The surface this antibody covers belongs to an acyl carrier protein from Magnetococcaceae. It spans helices and nearby loops, with aromatic side chains set among charged ones.

Target sequence: MSATDAAFTAIRETLSEIIANRGETPPEITLETSVRETVVLDSFEWAEFAIAIELKLGADPFDRMRERNADIHRVADIVALFDPA

Starting antibody: VH: DVQLQESGPSLVKPSQTLSLTCSVTGDPSPTADWSWIRKFPGNRLEYMGFVNFFGDIYYNPSLKSRISITRDTSKNQYYLDLNSVTTEDTATYYCANDFSGYWGQGTLVTVSA VL: DIVLTQSPATLSVTPGNSVSLSCRASQSVSKRLHWYQQKSHESPRLLIKYASELMSGIPSRFSGSGSGTDFTLSINSVETEDFGMYFCQQTKTRPYTFGGGTKLEIK

Binder residues carry H: or L: for the heavy or light chain, and target residues have no prefix. Numbering runs sequentially along each chain. All structures and outcomes here are computed, not measured.

At the start, the heavy chain's CDR-H2 loop lies against Arg36, Val40, Trp46, Met65 and Ile72. The light chain gathers around Phe44 and also reaches Asn21, Arg22, Asp42, Glu45 and Glu48.

## Design 1

How does the starting antibody respond to H:F54V in CDR-H2 and L:R32P in CDR-L1?

Result: It underperforms in silico, and its placement becomes uncertain. H:Phe54 originally touches Arg36, Trp46, Met65 and Ile72, while L:Arg32 forms a salt bridge with Glu48. Valine has less reach and proline has no charge, so either could be responsible.

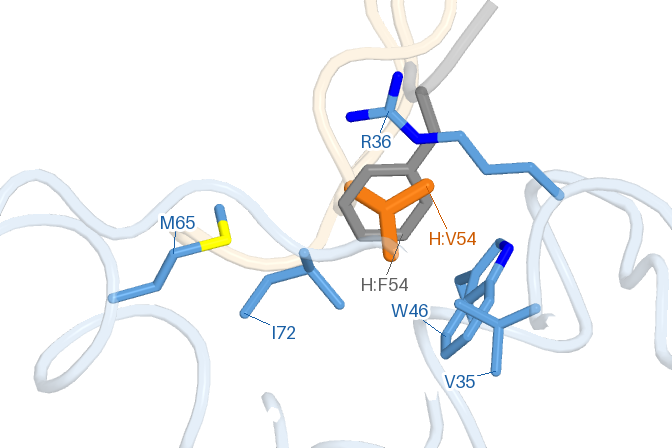
H:F54V near target Arg36, Trp46, Met65 and Ile72, with the old side chain gray, the new one orange and the target's residues blue. Dashes in these pictures mark polar contacts in a single prediction; the discussion ignores those that don't recur across predictions.

## Design 2

What follows from H:D98Q in CDR-H3 and L:T93Q in CDR-L3?

Result: Predicted binding is essentially unchanged, and the starting antibody is kept. H:Gln98 rests on Phe44, which the aspartate only grazes, and H:Pro30 meets Phe62. L:Gln93 loses the threonine's hydrogen bond to the Arg22 backbone. These gains and losses may cancel.

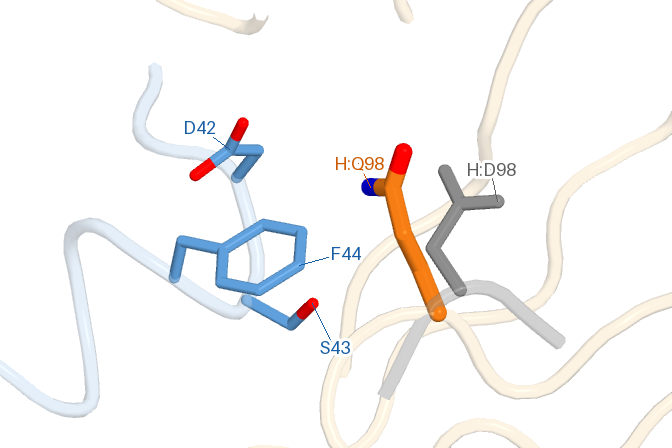
H:D98Q beside target Asp42, Ser43 and Phe44.

## Design 3

What if H:D98Q is paired with L:R32H instead?

Result: This design ranks worse than the start and cannot be placed reliably. Since H:D98Q is tolerated in design 2, suspicion falls on L:His32, which is shorter than arginine and mostly uncharged, a poor partner for Glu48.

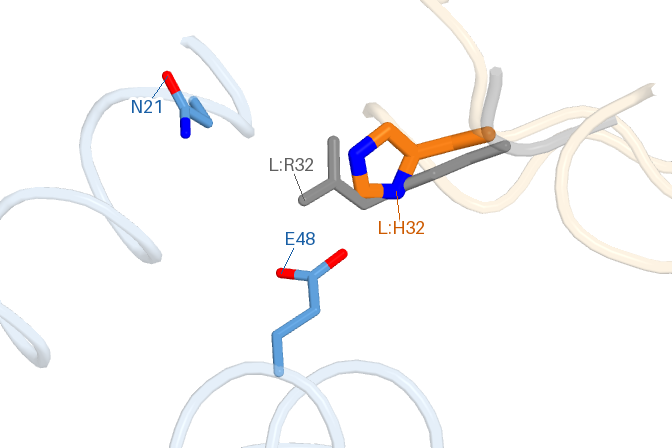
L:R32H with target Asn21 and Glu48.

## Design 4

How do H:F53L in CDR-H2 and L:Y50D in CDR-L2 fare?

Result: The modelled interaction gets much stronger, and both substitutions are carried forward. Where H:Phe53 touches Met65, leucine nestles against Trp46 and Phe62, perhaps fitting those rings better. L:Asp50 gives up most of the tyrosine's contact with Phe44, but L:Arg32 now lies against that ring. H:Thr31 leaves Phe62. The gain cannot be assigned to either substitution alone.

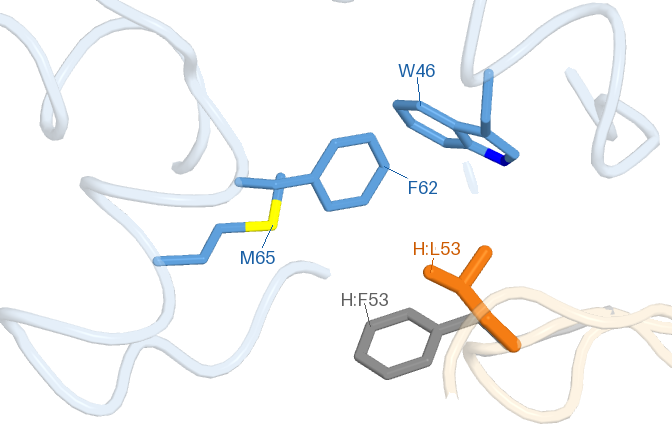
H:F53L among target Trp46, Phe62 and Met65.

## Design 5

What happens with H:D98E and L:Y96F, both in the CDR3 loops?

Result: Predicted binding is reduced relative to design 4. There, H:Asp98 hydrogen-bonds to Ser43 and L:Tyr96 to Asp42. The longer glutamate makes no lasting contact, and phenylalanine lacks the hydroxyl, so the loss of both bonds is a plausible cause. L:Arg94 also replaces L:Arg32 in a salt bridge with Asp42.

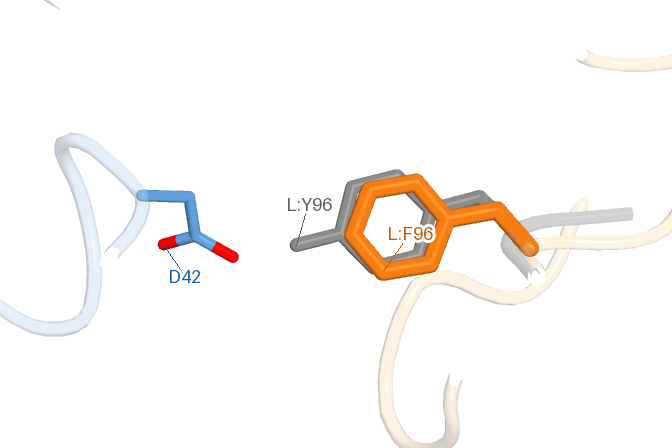
L:Y96F next to target Asp42.

## Design 6

How does the pair H:F54D and L:D50E compare with design 4?

Result: It ranks far worse, with no dependable binding position. The light-chain substitution lengthens a residue that only skims Phe44. The heavy-chain one replaces a ring lying against Trp46, Met65 and Ile72 with a charge. That is the likelier cause, since burying a carboxylate among nonpolar groups is costly.

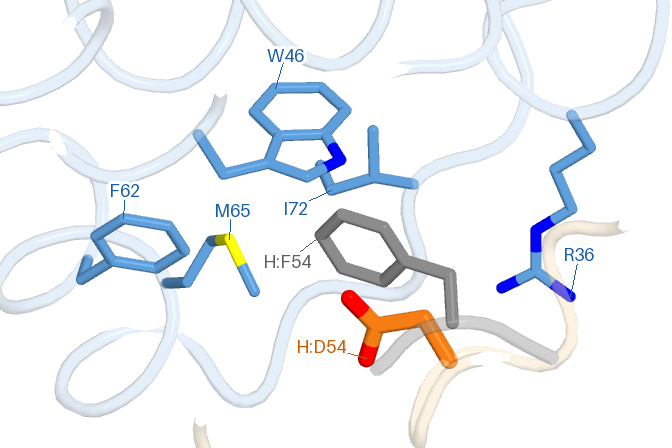
H:F54D with target Arg36, Trp46, Phe62, Met65 and Ile72.

## Design 7

What do H:F54Y and H:D56E do together in CDR-H2?

Result: The antibody is predicted to bind more weakly than design 4. H:Tyr54 keeps the backbone hydrogen bond to Arg36 and still touches Trp46 and Met65, but exchanges Ile72 for Phe62. H:Glu56 trades Val40 for Val35 and hydrogen-bonds to Trp46, yet loses the aspartate's salt bridge with Arg36. The extra length of either side chain may spoil a close fit.

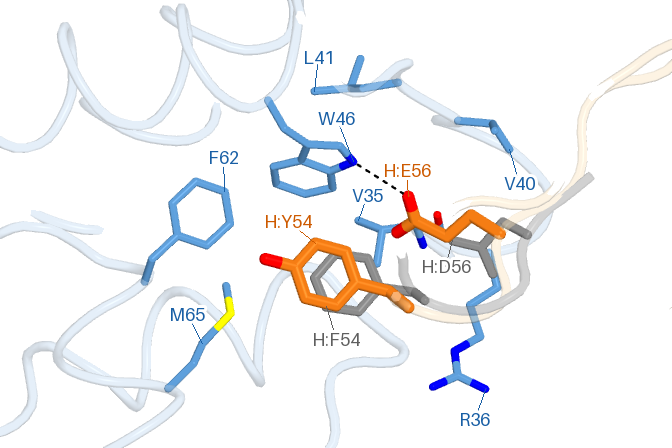
H:F54Y and H:D56E near target Val35, Arg36, Trp46, Phe62 and Met65.

## Design 8

Where do H:D56I and L:D50L leave the antibody?

Result: It underperforms design 4 by a wide margin in silico, and its position on the target is unresolved. Isoleucine cannot reproduce the H:Asp56 salt bridge with Arg36, which may explain the drop. Replacing the acid near Phe44 with leucine could also contribute.

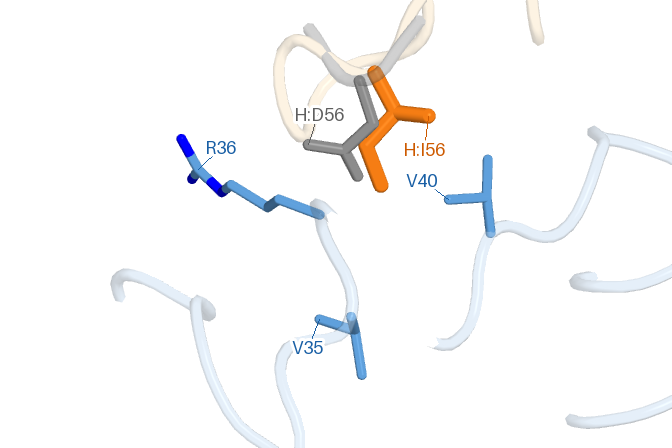
H:D56I beside target Val35, Arg36 and Val40.

## Design 9

What is the effect of H:T31M in CDR-H1 with L:Y96W?

Result: The modelled interaction gets weaker, so design 4 remains the best design so far. H:Thr31 only brushes Ser43, whereas methionine forms a backbone hydrogen bond to it and reaches Phe62. L:Trp96 leans on Asp42 without the tyrosine's hydrogen bond, and L:Arg94 gains a salt bridge there. As in design 5, losing the tyrosine hydroxyl may matter.

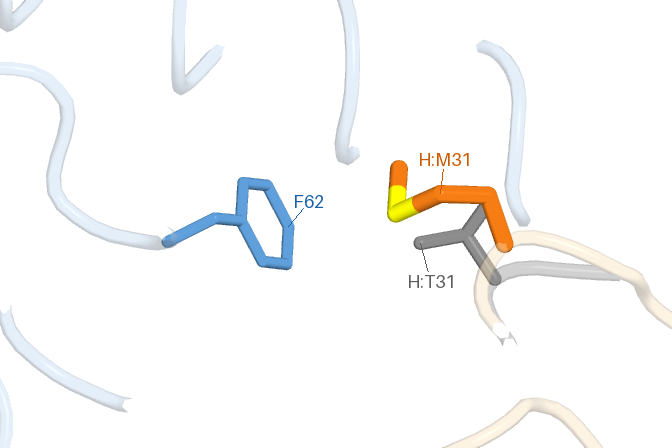
H:T31M with target Phe62.

## Design 10

How do H:F50R in CDR-H2 and L:R94D in CDR-L3 affect design 4?

Result: Predicted binding is improved, and both substitutions are kept. Neither new residue holds a stable contact. Gone are the H:Phe50 contacts with Val40, Leu41 and Asp42, along with the L:Arg94 salt bridge to Glu45 and hydrogen bond to the Val40 backbone.

The antibody shifts, however. H:Asp27 forms a salt bridge with Arg66, the H:Pro28 backbone hydrogen-bonds to the same arginine, and H:Pro30 meets Phe62. L:Arg94 no longer crowds the like charge of Arg22, and H:Asp33 leaves Asp42, though it loses a hydrogen bond to the Ser43 backbone. The benefit probably comes from this repositioning and reduced repulsion.

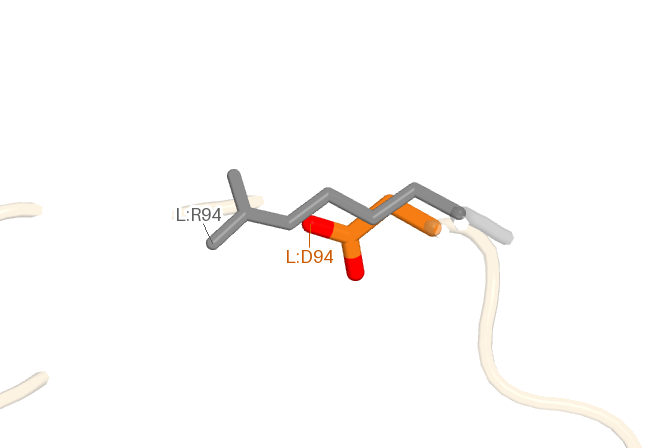
L:R94D, with the old binder laid onto the new pose and no target residue close enough to be drawn.

## Design 11

What comes of H:A32N in CDR-H1 and H:F99P in CDR-H3?

Result: This design outperforms design 10 in silico and becomes the best design so far. H:Ala32 only grazes Ser43, and asparagine makes no persistent contact. H:Pro99 sits against Ser43 and Phe44, where phenylalanine touches Phe44 and Ala47, and L:His34 gains contact with Phe44. A compact, rigid proline may let the antibody close around that ring, though the asparagine could contribute indirectly.

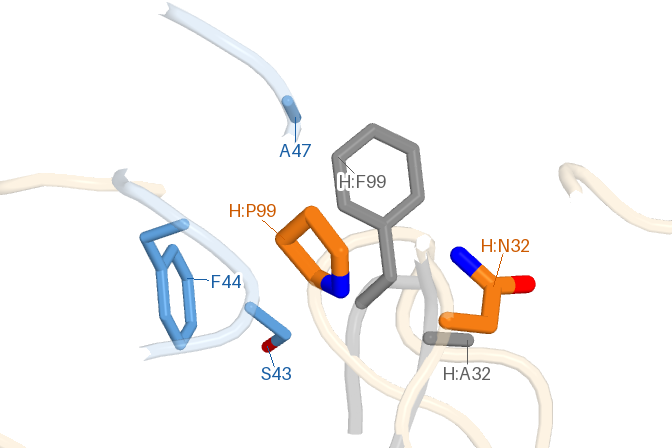
H:F99P and H:A32N near target Ser43, Phe44 and Ala47.

## Design 12

How does design 11 take H:T31Q and H:F54V?

Result: Predicted binding is sharply reduced, and no reliable placement emerges. By now H:Thr31 fits against Trp46, Ala47 and Phe62, while H:Phe54 occupies a pocket of Val35, Arg36, Trp46, Phe62, Met65 and Ile72. Glutamine may be too long for the first site, and valine too small for the second.

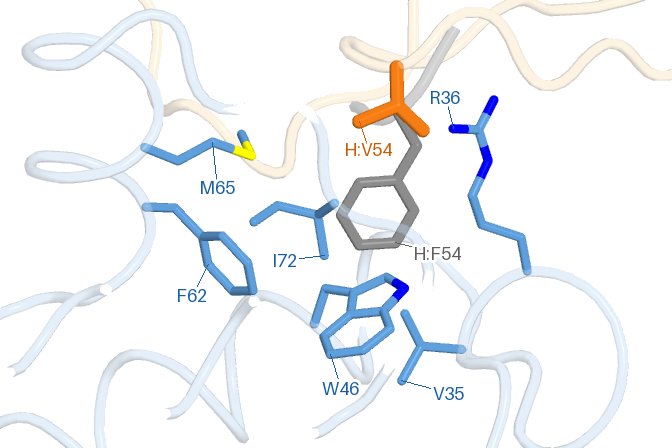
H:F54V, laid onto the earlier design's pose, with target Val35, Arg36, Trp46, Phe62, Met65 and Ile72.

## Design 13

What happens when H:L53F accompanies H:P99L?

Result: The design ranks far worse than design 11. H:Phe53 keeps Trp46 and Phe62 and adds Met65, while H:Leu99 keeps Phe44 but loses Ser43. H:Pro28 loses its hydrogen bond to Arg66, and H:Thr31 parts from Ala47. The bulkier side chains may be nudging CDR-H1 out of place.

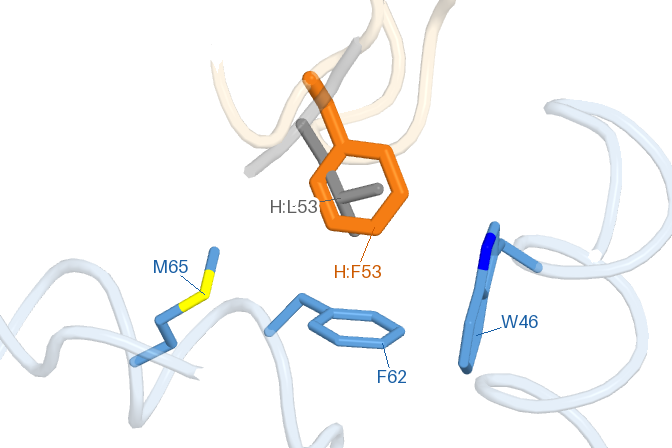
H:L53F among target Trp46, Phe62 and Met65.

## Design 14

How does the heavy chain fare with H:D33G and H:D56P?

Result: The modelled interaction gets much weaker than in design 11. Glycine retains little of the H:Asp33 contact with Ser43. H:Pro56 still touches Arg36 but cannot form the salt bridge, a likely cost, as in designs 7 and 8. Both substitutions may also alter loop shape.

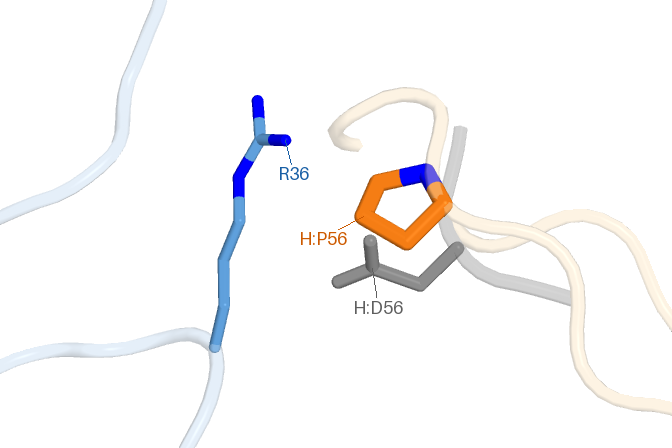
H:D56P next to target Arg36.

## Design 15

What do H:L53V and H:P99E bring?

Result: This antibody is predicted to bind far more weakly than design 11. The shorter H:Val53 keeps Phe62 but no longer reaches Trp46. H:Glu99 retains proline's contacts and adds a backbone hydrogen bond to Ser43, but brings a charge to an already acidic region. The salt bridge between H:Asp27 and Arg66 also disappears. Any of these changes could contribute.

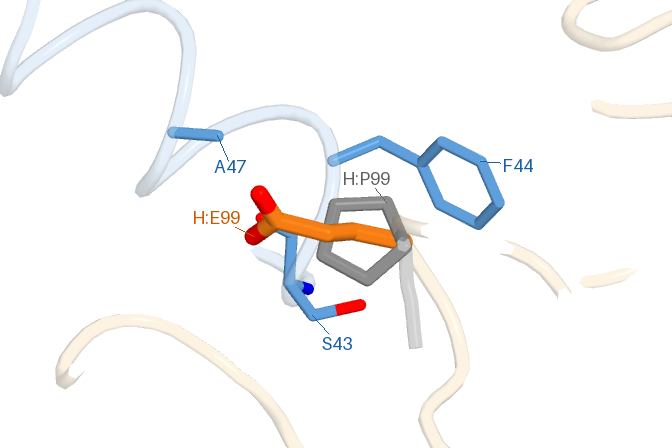
H:P99E beside target Ser43, Phe44 and Ala47.

## Design 16

What if H:R50F is combined with H:P99L?

Result: It ranks far below design 11. Neither arginine nor phenylalanine at H:50 holds a lasting contact, so the contacts cannot explain that position's role. H:Leu99 only skims Ser43 and Phe44, where proline fits closely. Together with designs 13 and 15, this suggests that proline matters, though it is never replaced alone.

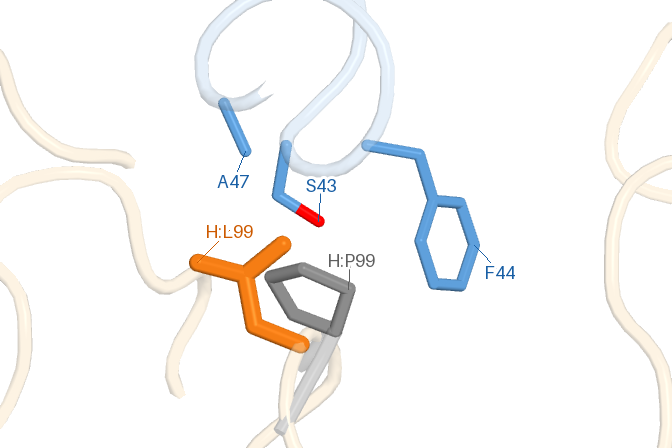
H:P99L beside target Ser43, Phe44 and Ala47.

## What the predictions favor

Design 11 is the best overall. It ranks far better than the start, has a confidently modelled interface, and carries H:A32N, H:F50R, H:F53L, H:F99P, L:Y50D and L:R94D.

Final antibody: VH: DVQLQESGPSLVKPSQTLSLTCSVTGDPSPTNDWSWIRKFPGNRLEYMGRVNLFGDIYYNPSLKSRISITRDTSKNQYYLDLNSVTTEDTATYYCANDPSGYWGQGTLVTVSA VL: DIVLTQSPATLSVTPGNSVSLSCRASQSVSKRLHWYQQKSHESPRLLIKDASELMSGIPSRFSGSGSGTDFTLSINSVETEDFGMYFCQQTKTDPYTFGGGTKLEIK

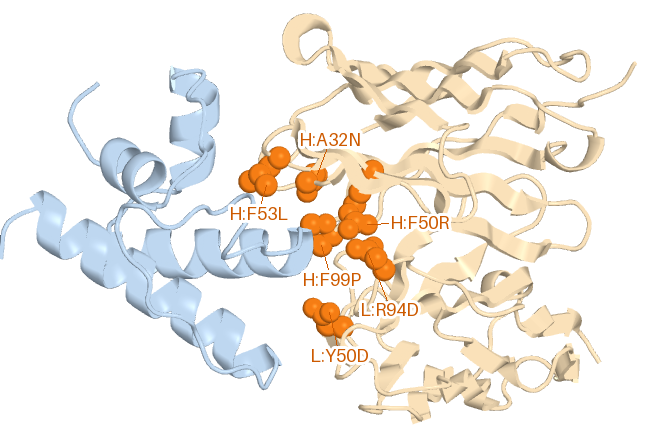
The whole final complex, with the target pale blue, the binder pale orange and the side chains that differ from the start as orange spheres.

Because the substitutions come in pairs, preferences at single positions are inferences. The predictions favor a nonpolar center, with phenylalanine at H:54 filling the pocket around Trp46, Met65 and Ile72. Beside it, a medium-sized leucine at H:53 and a small threonine at H:31 cover Trp46 and Phe62. The target's Phe44 is best enclosed by a compact proline at H:99, together with H:Asp98, L:Arg32, L:His34, L:Thr91 and the framework residue L:Lys49.

At the edges, the predictions favor aspartates facing the target's arginines: H:Asp56 for Arg36 and H:Asp27 for Arg66. They argue against shrinking H:54 or making it more polar, changing the size of H:53, lengthening H:31, replacing H:Pro99, breaking either salt bridge, or placing like charges near Arg22 and Asp42.